A nanobody against a DUF4873 domain-containing protein from Streptomonospora

Let's begin with a tryptophan. It sits on a loop of our target, a DUF4873 domain-containing protein from Streptomonospora, at a site that also takes in strands rich in glutamate and arginine.

Here is the target: MSGMGDDEEEYHGSATLVAGGVEAEVEAHLAGRFDPLVGAYRWVGRVSADPAADAAYRSGDTRVLLRTPGGHEGAGTLTETNVWGGYRVVGTGAPPFAVPEVALDED

And here is the starting nanobody: QVQLQESGGGLVQAGGSLRLSCAASGNLSSFGNVGWYRQAPGKERELVASIDSFGATNYADSVKGRFTISRDNAKNTVYLQMNSLKPEDTAVYYCAAEPKFTFESLYSGPDDLVYWGQGTQVTVSS

Backbone model:
């Protein structure tokens, strides 16, 4: 059984966004996968519109935390807005969602 | 190439109802957010309602409780049911859609392609 770690993982649903020290409830659509060029897990997604994210983005301090109901938390960066009033978010390392356990090559 | 075509606009009395439709030429299931914007004379275009590929909806405060957005993937159509219409709802309504959000699209660089329809006029008389 090989290749189980190659697929993208996704999360869609509610999340807590922490921006500029303010917590807000948002809708999130997130995806991630391991990036062998970087040697790390990378994740990306969108969060719904929120005044806290707007304020953080305009201030230039775009670092955020995303937390999902399962207790997973990931650090990310707001990178751009979209026509729906929300934000694109990207991160590296532990994602804010459950990643299915994959077979590790520990031979 | 994606084409969006709105229909269902027209003249209606205050308190009345209209249902807008937006037909997509492609596979509606291949879109992430789809929704409706409106623009009244002399005003900026504003988001009215949106629905994502998972069914999560977002509404402007001015229409909450009166408007309902839905999508029917089998018919490749997005609907906006507008009830309890007010004269201030008078505007051109535009359908909008974006490609489904994937890791691959973001890995190669962000490209927020948004497809717009030509618009349909809604006029609510007092």

Every structure and outcome we discuss comes from computation, with no affinity measured. Numbering runs sequentially along each chain and follows no antibody scheme. Replacements are always in the binder, and each variant is compared with its parent, the best design so far. At the start, the nanobody has no reliable placement on the target.

(1) With Phe101→Pro in CDR3, predicted affinity rises. The binder now adopts a defined pose, although the proline only grazes the target's Arg46. So little contact suggests an indirect effect, perhaps proline restricting the loop's shape. This variant becomes the parent.

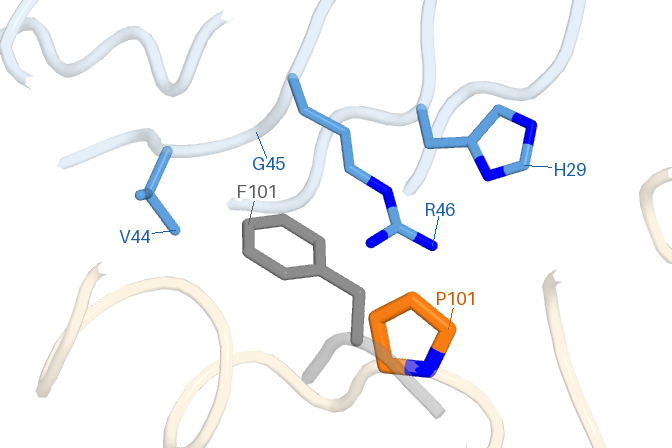
Phe101→Pro near target His29, Val44, Gly45 and Arg46, with the old side chain gray, the new one orange and target residues blue. Only one of the repeated predictions is pictured each time, with dashes for its possible hydrogen bonds; the text goes by what most predictions agree on, which may be fewer bonds.

(2) Asp52→Asn in CDR2 is predicted to bind more weakly. The aspartate has no lasting contact with the target, yet the amide leaves the pose uncertain. The contacts don't explain this, and we keep the parent.

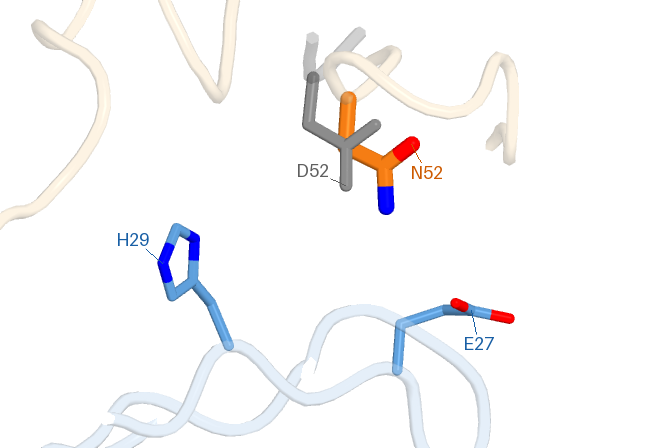
Asp52→Asn with target Glu27 and His29.

(3) Next is Phe103→Leu in CDR3, and computed binding goes down. The parent's ring lies against the target's Glu8, Ala31, Gly32, Arg33, Arg42 and Val44. With leucine there is no dependable pose, so in this parent the broad ring probably supplies useful packing. Phenylalanine stays.

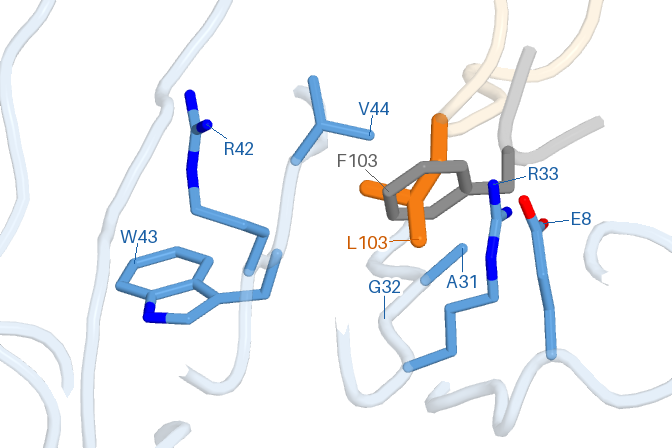
Phe103→Leu among target Glu8, Ala31, Gly32, Arg33, Arg42 and Val44.

(4) Ala96→Phe, at the base of CDR3, makes the modelled interaction weaker. Alanine just brushes the target's Trp84, our loop tryptophan, and the variant has no settled placement. There may be too little room for another ring, and the parent stands.

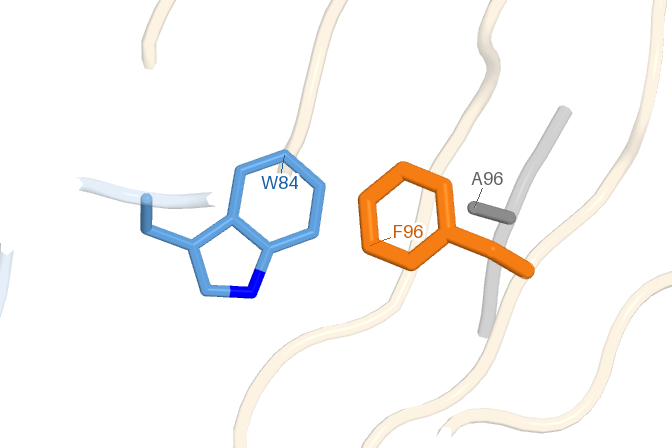
Ala96→Phe beside target Trp84.

(5) With Ser50→Thr/Phe54→Gly/Phe103→Glu, predicted affinity falls sharply. In the parent, CDR2's Ser50 rests on target Trp84 and its Phe54 on target His12, while Phe103 covers the patch around target Ala31. The variant loses its defined pose. Stripping out aromatic surface is a plausible cause, but we can't single out one replacement, and none is kept.

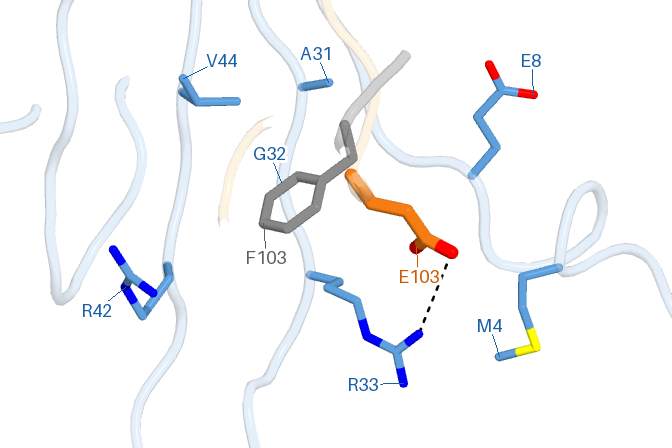
Phe103→Glu with target Glu8, Ala31, Gly32, Arg33, Arg42 and Val44.

(6) Val114→Leu in CDR3 is predicted to diminish binding. Valine sits against the target's Val83, whereas the leucine variant can't be placed reliably. Both are hydrophobic, so length or branching may be what matters. We stay with valine.

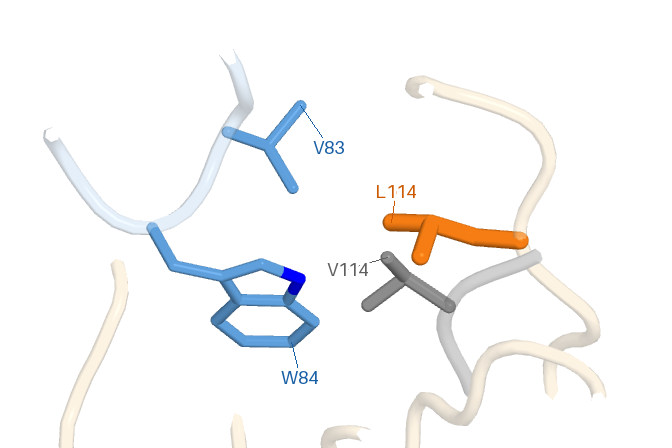
Val114→Leu next to target Val83 and Trp84.

(7) For Gly35→Tyr in CDR1, the modelled interaction gets much weaker. Glycine makes only glancing contact with target Trp84, and with tyrosine the pose becomes uncertain. Having no side chain here probably leaves space for the tryptophan, so light contact need not mean spare room. Glycine remains.

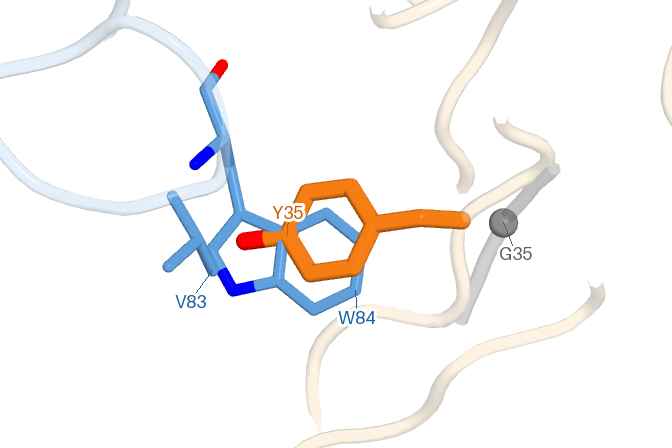
Gly35→Tyr, laid onto the parent's pose, with target Val83 and Trp84.

(8) Now take Glu98→Arg in CDR3: computed binding goes down steeply. The glutamate forms a salt bridge with target Arg46, and it both hydrogen-bonds to and leans on Trp84. Arginine yields no trustworthy pose, plausibly because it sets positive charge against positive charge. The parent is unchanged.

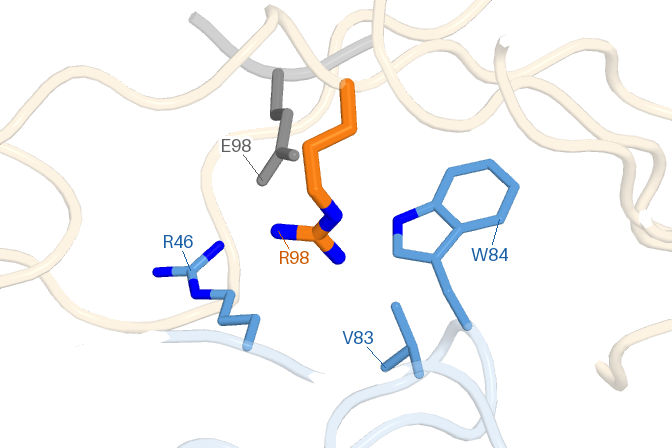
Glu98→Arg with target Arg46, Val83 and Trp84.

(9) Val34→Met in CDR1 is predicted to bind more tightly. Either residue only skims target Trp84, and the differences appear in CDR3. Binder Leu106 gains target His29 and Ala31, while it and Phe103 leave Val44. Binder Tyr107 gains Arg33 but loses a backbone hydrogen bond to Arg88. The benefit therefore looks indirect, and we carry methionine forward.

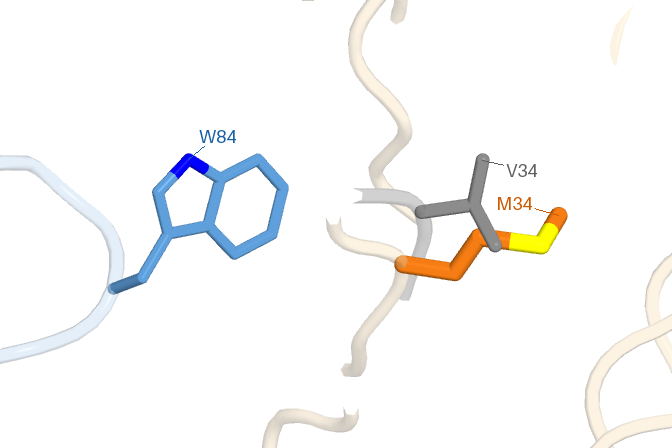
Val34→Met near target Trp84.

(10) With Ala56→Trp in CDR2, the modelled interaction gets stronger. Alanine reaches only target Glu27, while tryptophan extends along Glu25, Val26 and Glu27. Covering more of this strand seems to outweigh a drawback, as binder Asp52 now lies near the similarly charged Glu27. This is our new parent.

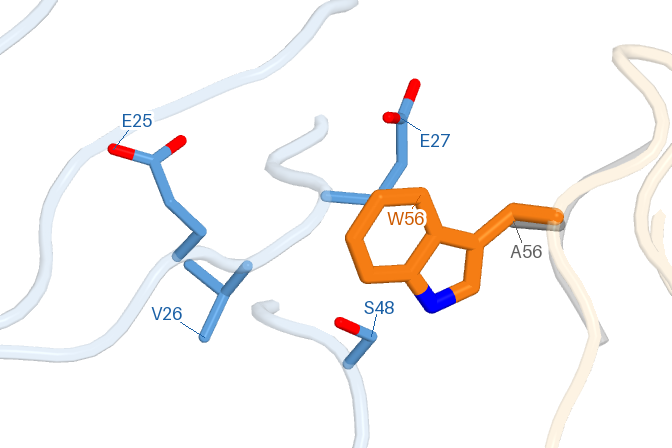
Ala56→Trp with target Glu25, Val26, Glu27 and Ser48.

(11) Asn33→Asp in CDR1 is predicted to bind far more weakly. Asparagine rests against target Trp84. Aspartate keeps that contact, adding a hydrogen bond to it and a salt bridge with Arg46. But the pose shifts: binder Phe103 trades its packing and backbone hydrogen bond at target Glu10 for contact with Arg42, and Leu106 trades His29 for Val44. The local gains may cost a better fit elsewhere, and asparagine stays.

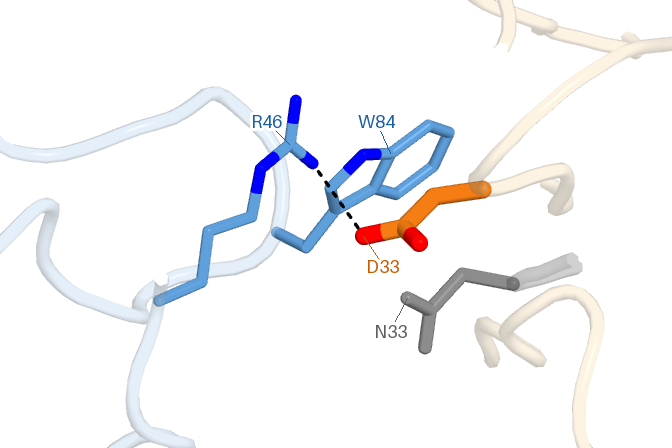
Asn33→Asp with target Arg46 and Trp84.

(12) Computed binding goes up with Trp56→Phe/Phe103→Val/Tyr107→Phe. Phe56 holds target Val26 and Glu27 and exchanges Glu25 for Ser14. Val103 covers less than the old ring, keeping Glu8, Glu10 and Ala31. Phe107 stays over Ala31, Gly32, Arg33 and Val44, lets go of Arg42 and gains a backbone hydrogen bond to Arg88. Binder Leu106 gains such a bond too, along with contact to target Leu30, while binder Tyr37 leaves Val83. We can't divide the credit, and all three go forward.

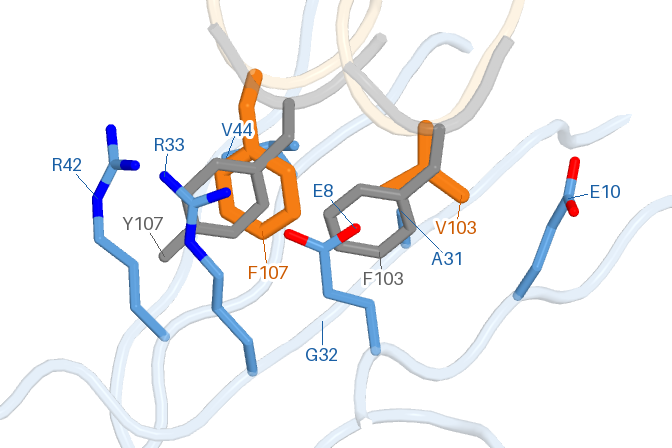
Tyr107→Phe/Phe103→Val among target Glu8, Glu10, Ala31, Gly32, Arg33, Arg42 and Val44.

(13) Lys100→Glu in CDR3 leaves predicted affinity about level. Neither side chain steadily engages the target. Binder Glu104 gains a salt bridge with target Arg33, while CDR2 loses some packing at Gly13, Val26 and Glu27. These effects may cancel, and we keep the parent.

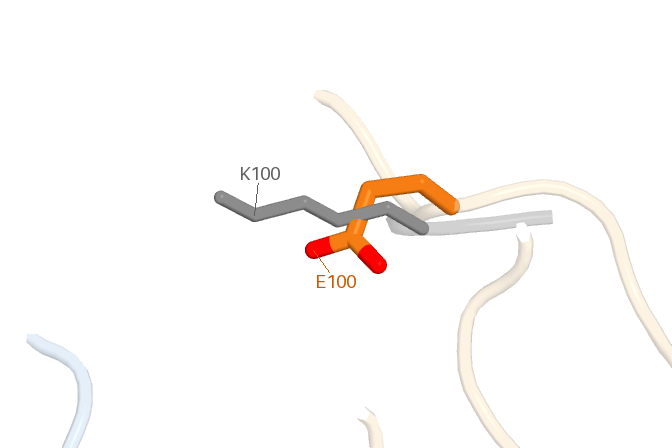
Lys100→Glu, with no target residue close enough to draw.

(14) Phe56→Met/Glu98→Lys/Pro101→Asp is predicted to diminish binding greatly. Position 56 gives up its strand contacts for a faint touch on target Ser48. Lys98 still meets Trp84, but loses the hydrogen bond and faces Arg46 with a like charge. Asp101 swaps proline's contact with His29 for a salt bridge to Arg46. Charge reversal at 98 is a likely contributor, given variant 8, though it isn't isolated here. None is retained.

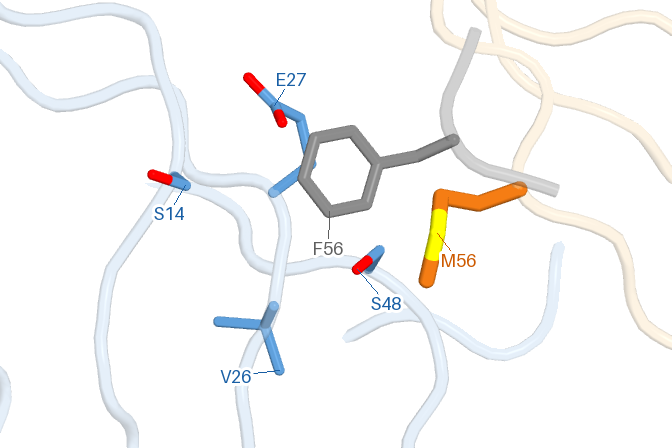
Phe56→Met with target Ser14, Val26, Glu27 and Ser48.

(15) With Pro110→Ile in CDR3, computed binding is essentially unchanged. Proline contacts target Glu80, isoleucine finds no regular partner, and binder Phe107 picks up Arg42. The Glu80 contact appears dispensable, but the parent stands.

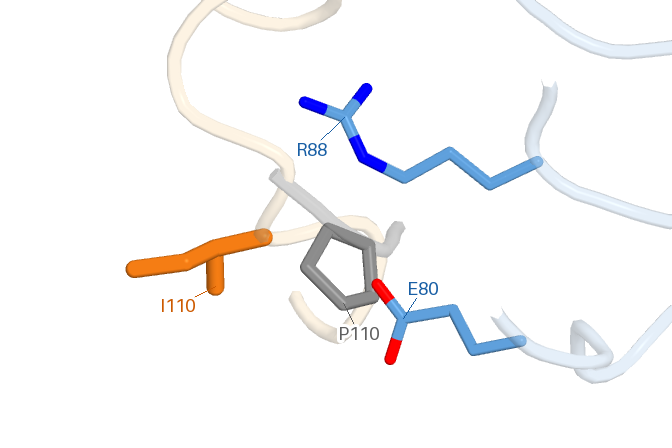
Pro110→Ile near target Glu80 and Arg88.

(16) Asn33→Asp now comes up on the current parent, and predicted affinity falls a long way. Aspartate keeps asparagine's contact with target Trp84 and again pairs with Arg46. Meanwhile binder Asp52, Phe54 and Asn58 lose their packing against Glu27, Gly13 and Ala49, respectively. Once more a new salt bridge accompanies losses elsewhere, and we keep asparagine.

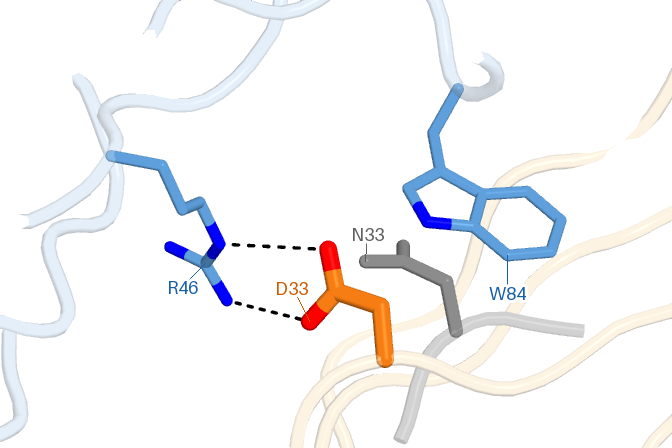
Asn33→Asp beside target Arg46 and Trp84.

(17) Phe54→Tyr in CDR2 leaves the modelled interaction much the same. Both rings meet target His12, although tyrosine loses Gly13 and binder Asp52 slips off Glu27. The hydroxyl brings no evident benefit and isn't carried forward.

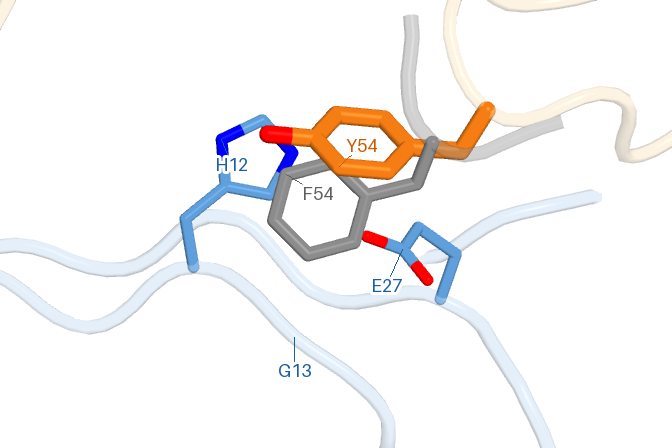
Phe54→Tyr with target His12, Gly13 and Glu27.

(18) Phe54→Leu/Phe56→Met/Pro110→Leu is predicted to bind about as tightly as the parent. Leu54 keeps target Gly13 and exchanges His12 for Ser14 and Glu27, Met56 lies along Glu25 to Glu27, and Leu110 loses Glu80. Binder Ser53 gains hydrogen bonds to His12 and Glu27, Leu106 reaches Gly45, and Glu104 escapes the like charge of Glu8. This looks like an equivalent way to cover the surface, and the parent remains.

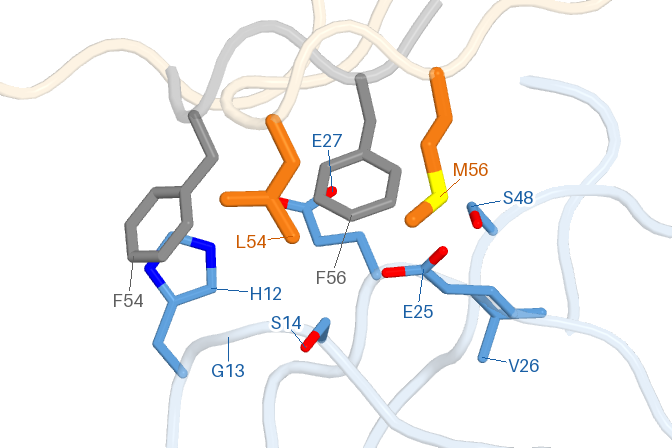
Phe56→Met/Phe54→Leu with target His12, Gly13, Ser14, Glu25, Val26 and Glu27.

(19) Asp52→Thr in CDR2 is predicted to boost binding. Aspartate holds a negative charge against target Glu27. Threonine keeps the packing and hydrogen-bonds to that glutamate, as binder Ser53 and, through a backbone bond, Phe54 now also do. Since asparagine fared worse in an earlier parent, removing the charge may not be the whole story: threonine's shape, its hydroxyl or the changed surroundings could matter. We keep it.

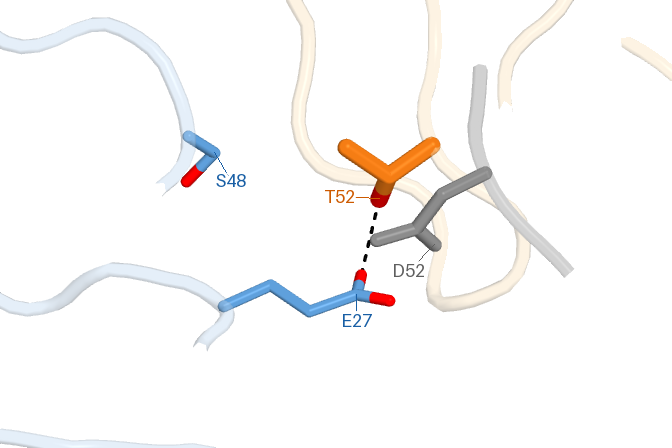
Asp52→Thr near target Glu27 and Ser48.

That gives us the best design overall, Val34→Met/Asp52→Thr/Ala56→Phe/Phe101→Pro/Phe103→Val/Tyr107→Phe. It has a confidently modelled interface and is predicted to bind far more tightly than the start.

Its sequence is: QVQLQESGGGLVQAGGSLRLSCAASGNLSSFGNMGWYRQAPGKERELVASITSFGFTNYADSVKGRFTISRDNAKNTVYLQMNSLKPEDTAVYYCAAEPKPTVESLFSGPDDLVYWGQGTQVTVSS

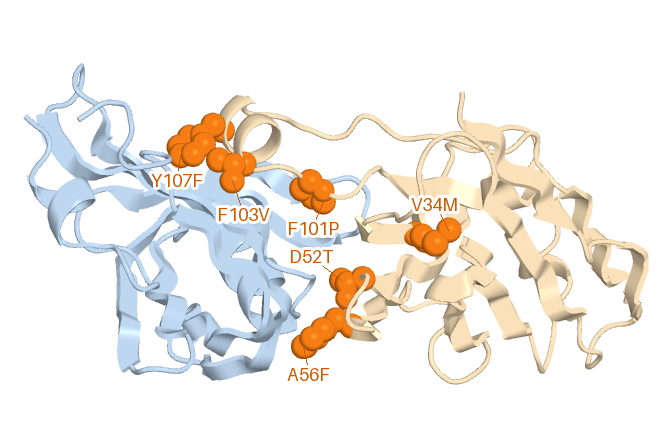
The final complex, with the target pale blue, the binder pale orange and side chains that differ from the start as orange spheres.

So what does this target want? The predictions favor a snug seat for its Trp84, lined by binder Asn33, Leu47, Ser50, Ala96, Glu98 and Val114, with Tyr37, Ser50 and Asn58 hydrogen-bonding to the target loop's backbone. They favor glutamate at 98, which joins binder Asp111 in pairing with target Arg46.

Along the strands, they favor small hydroxyl side chains at binder 52 and 53 facing target Glu27, and sizeable hydrophobic ones at 54 and 56, not necessarily aromatic. In CDR3 they favor proline at 101 and hydrophobic residues at 103, 106 and 107 around target Ala31, with methionine at 34 apparently helping indirectly from CDR1. Positions 100 and 110 tolerate the changes tried.

What they disfavor is added bulk at binder 35, 96 or 114, positive charge at 98, and aspartate at 33, even when it makes a salt bridge.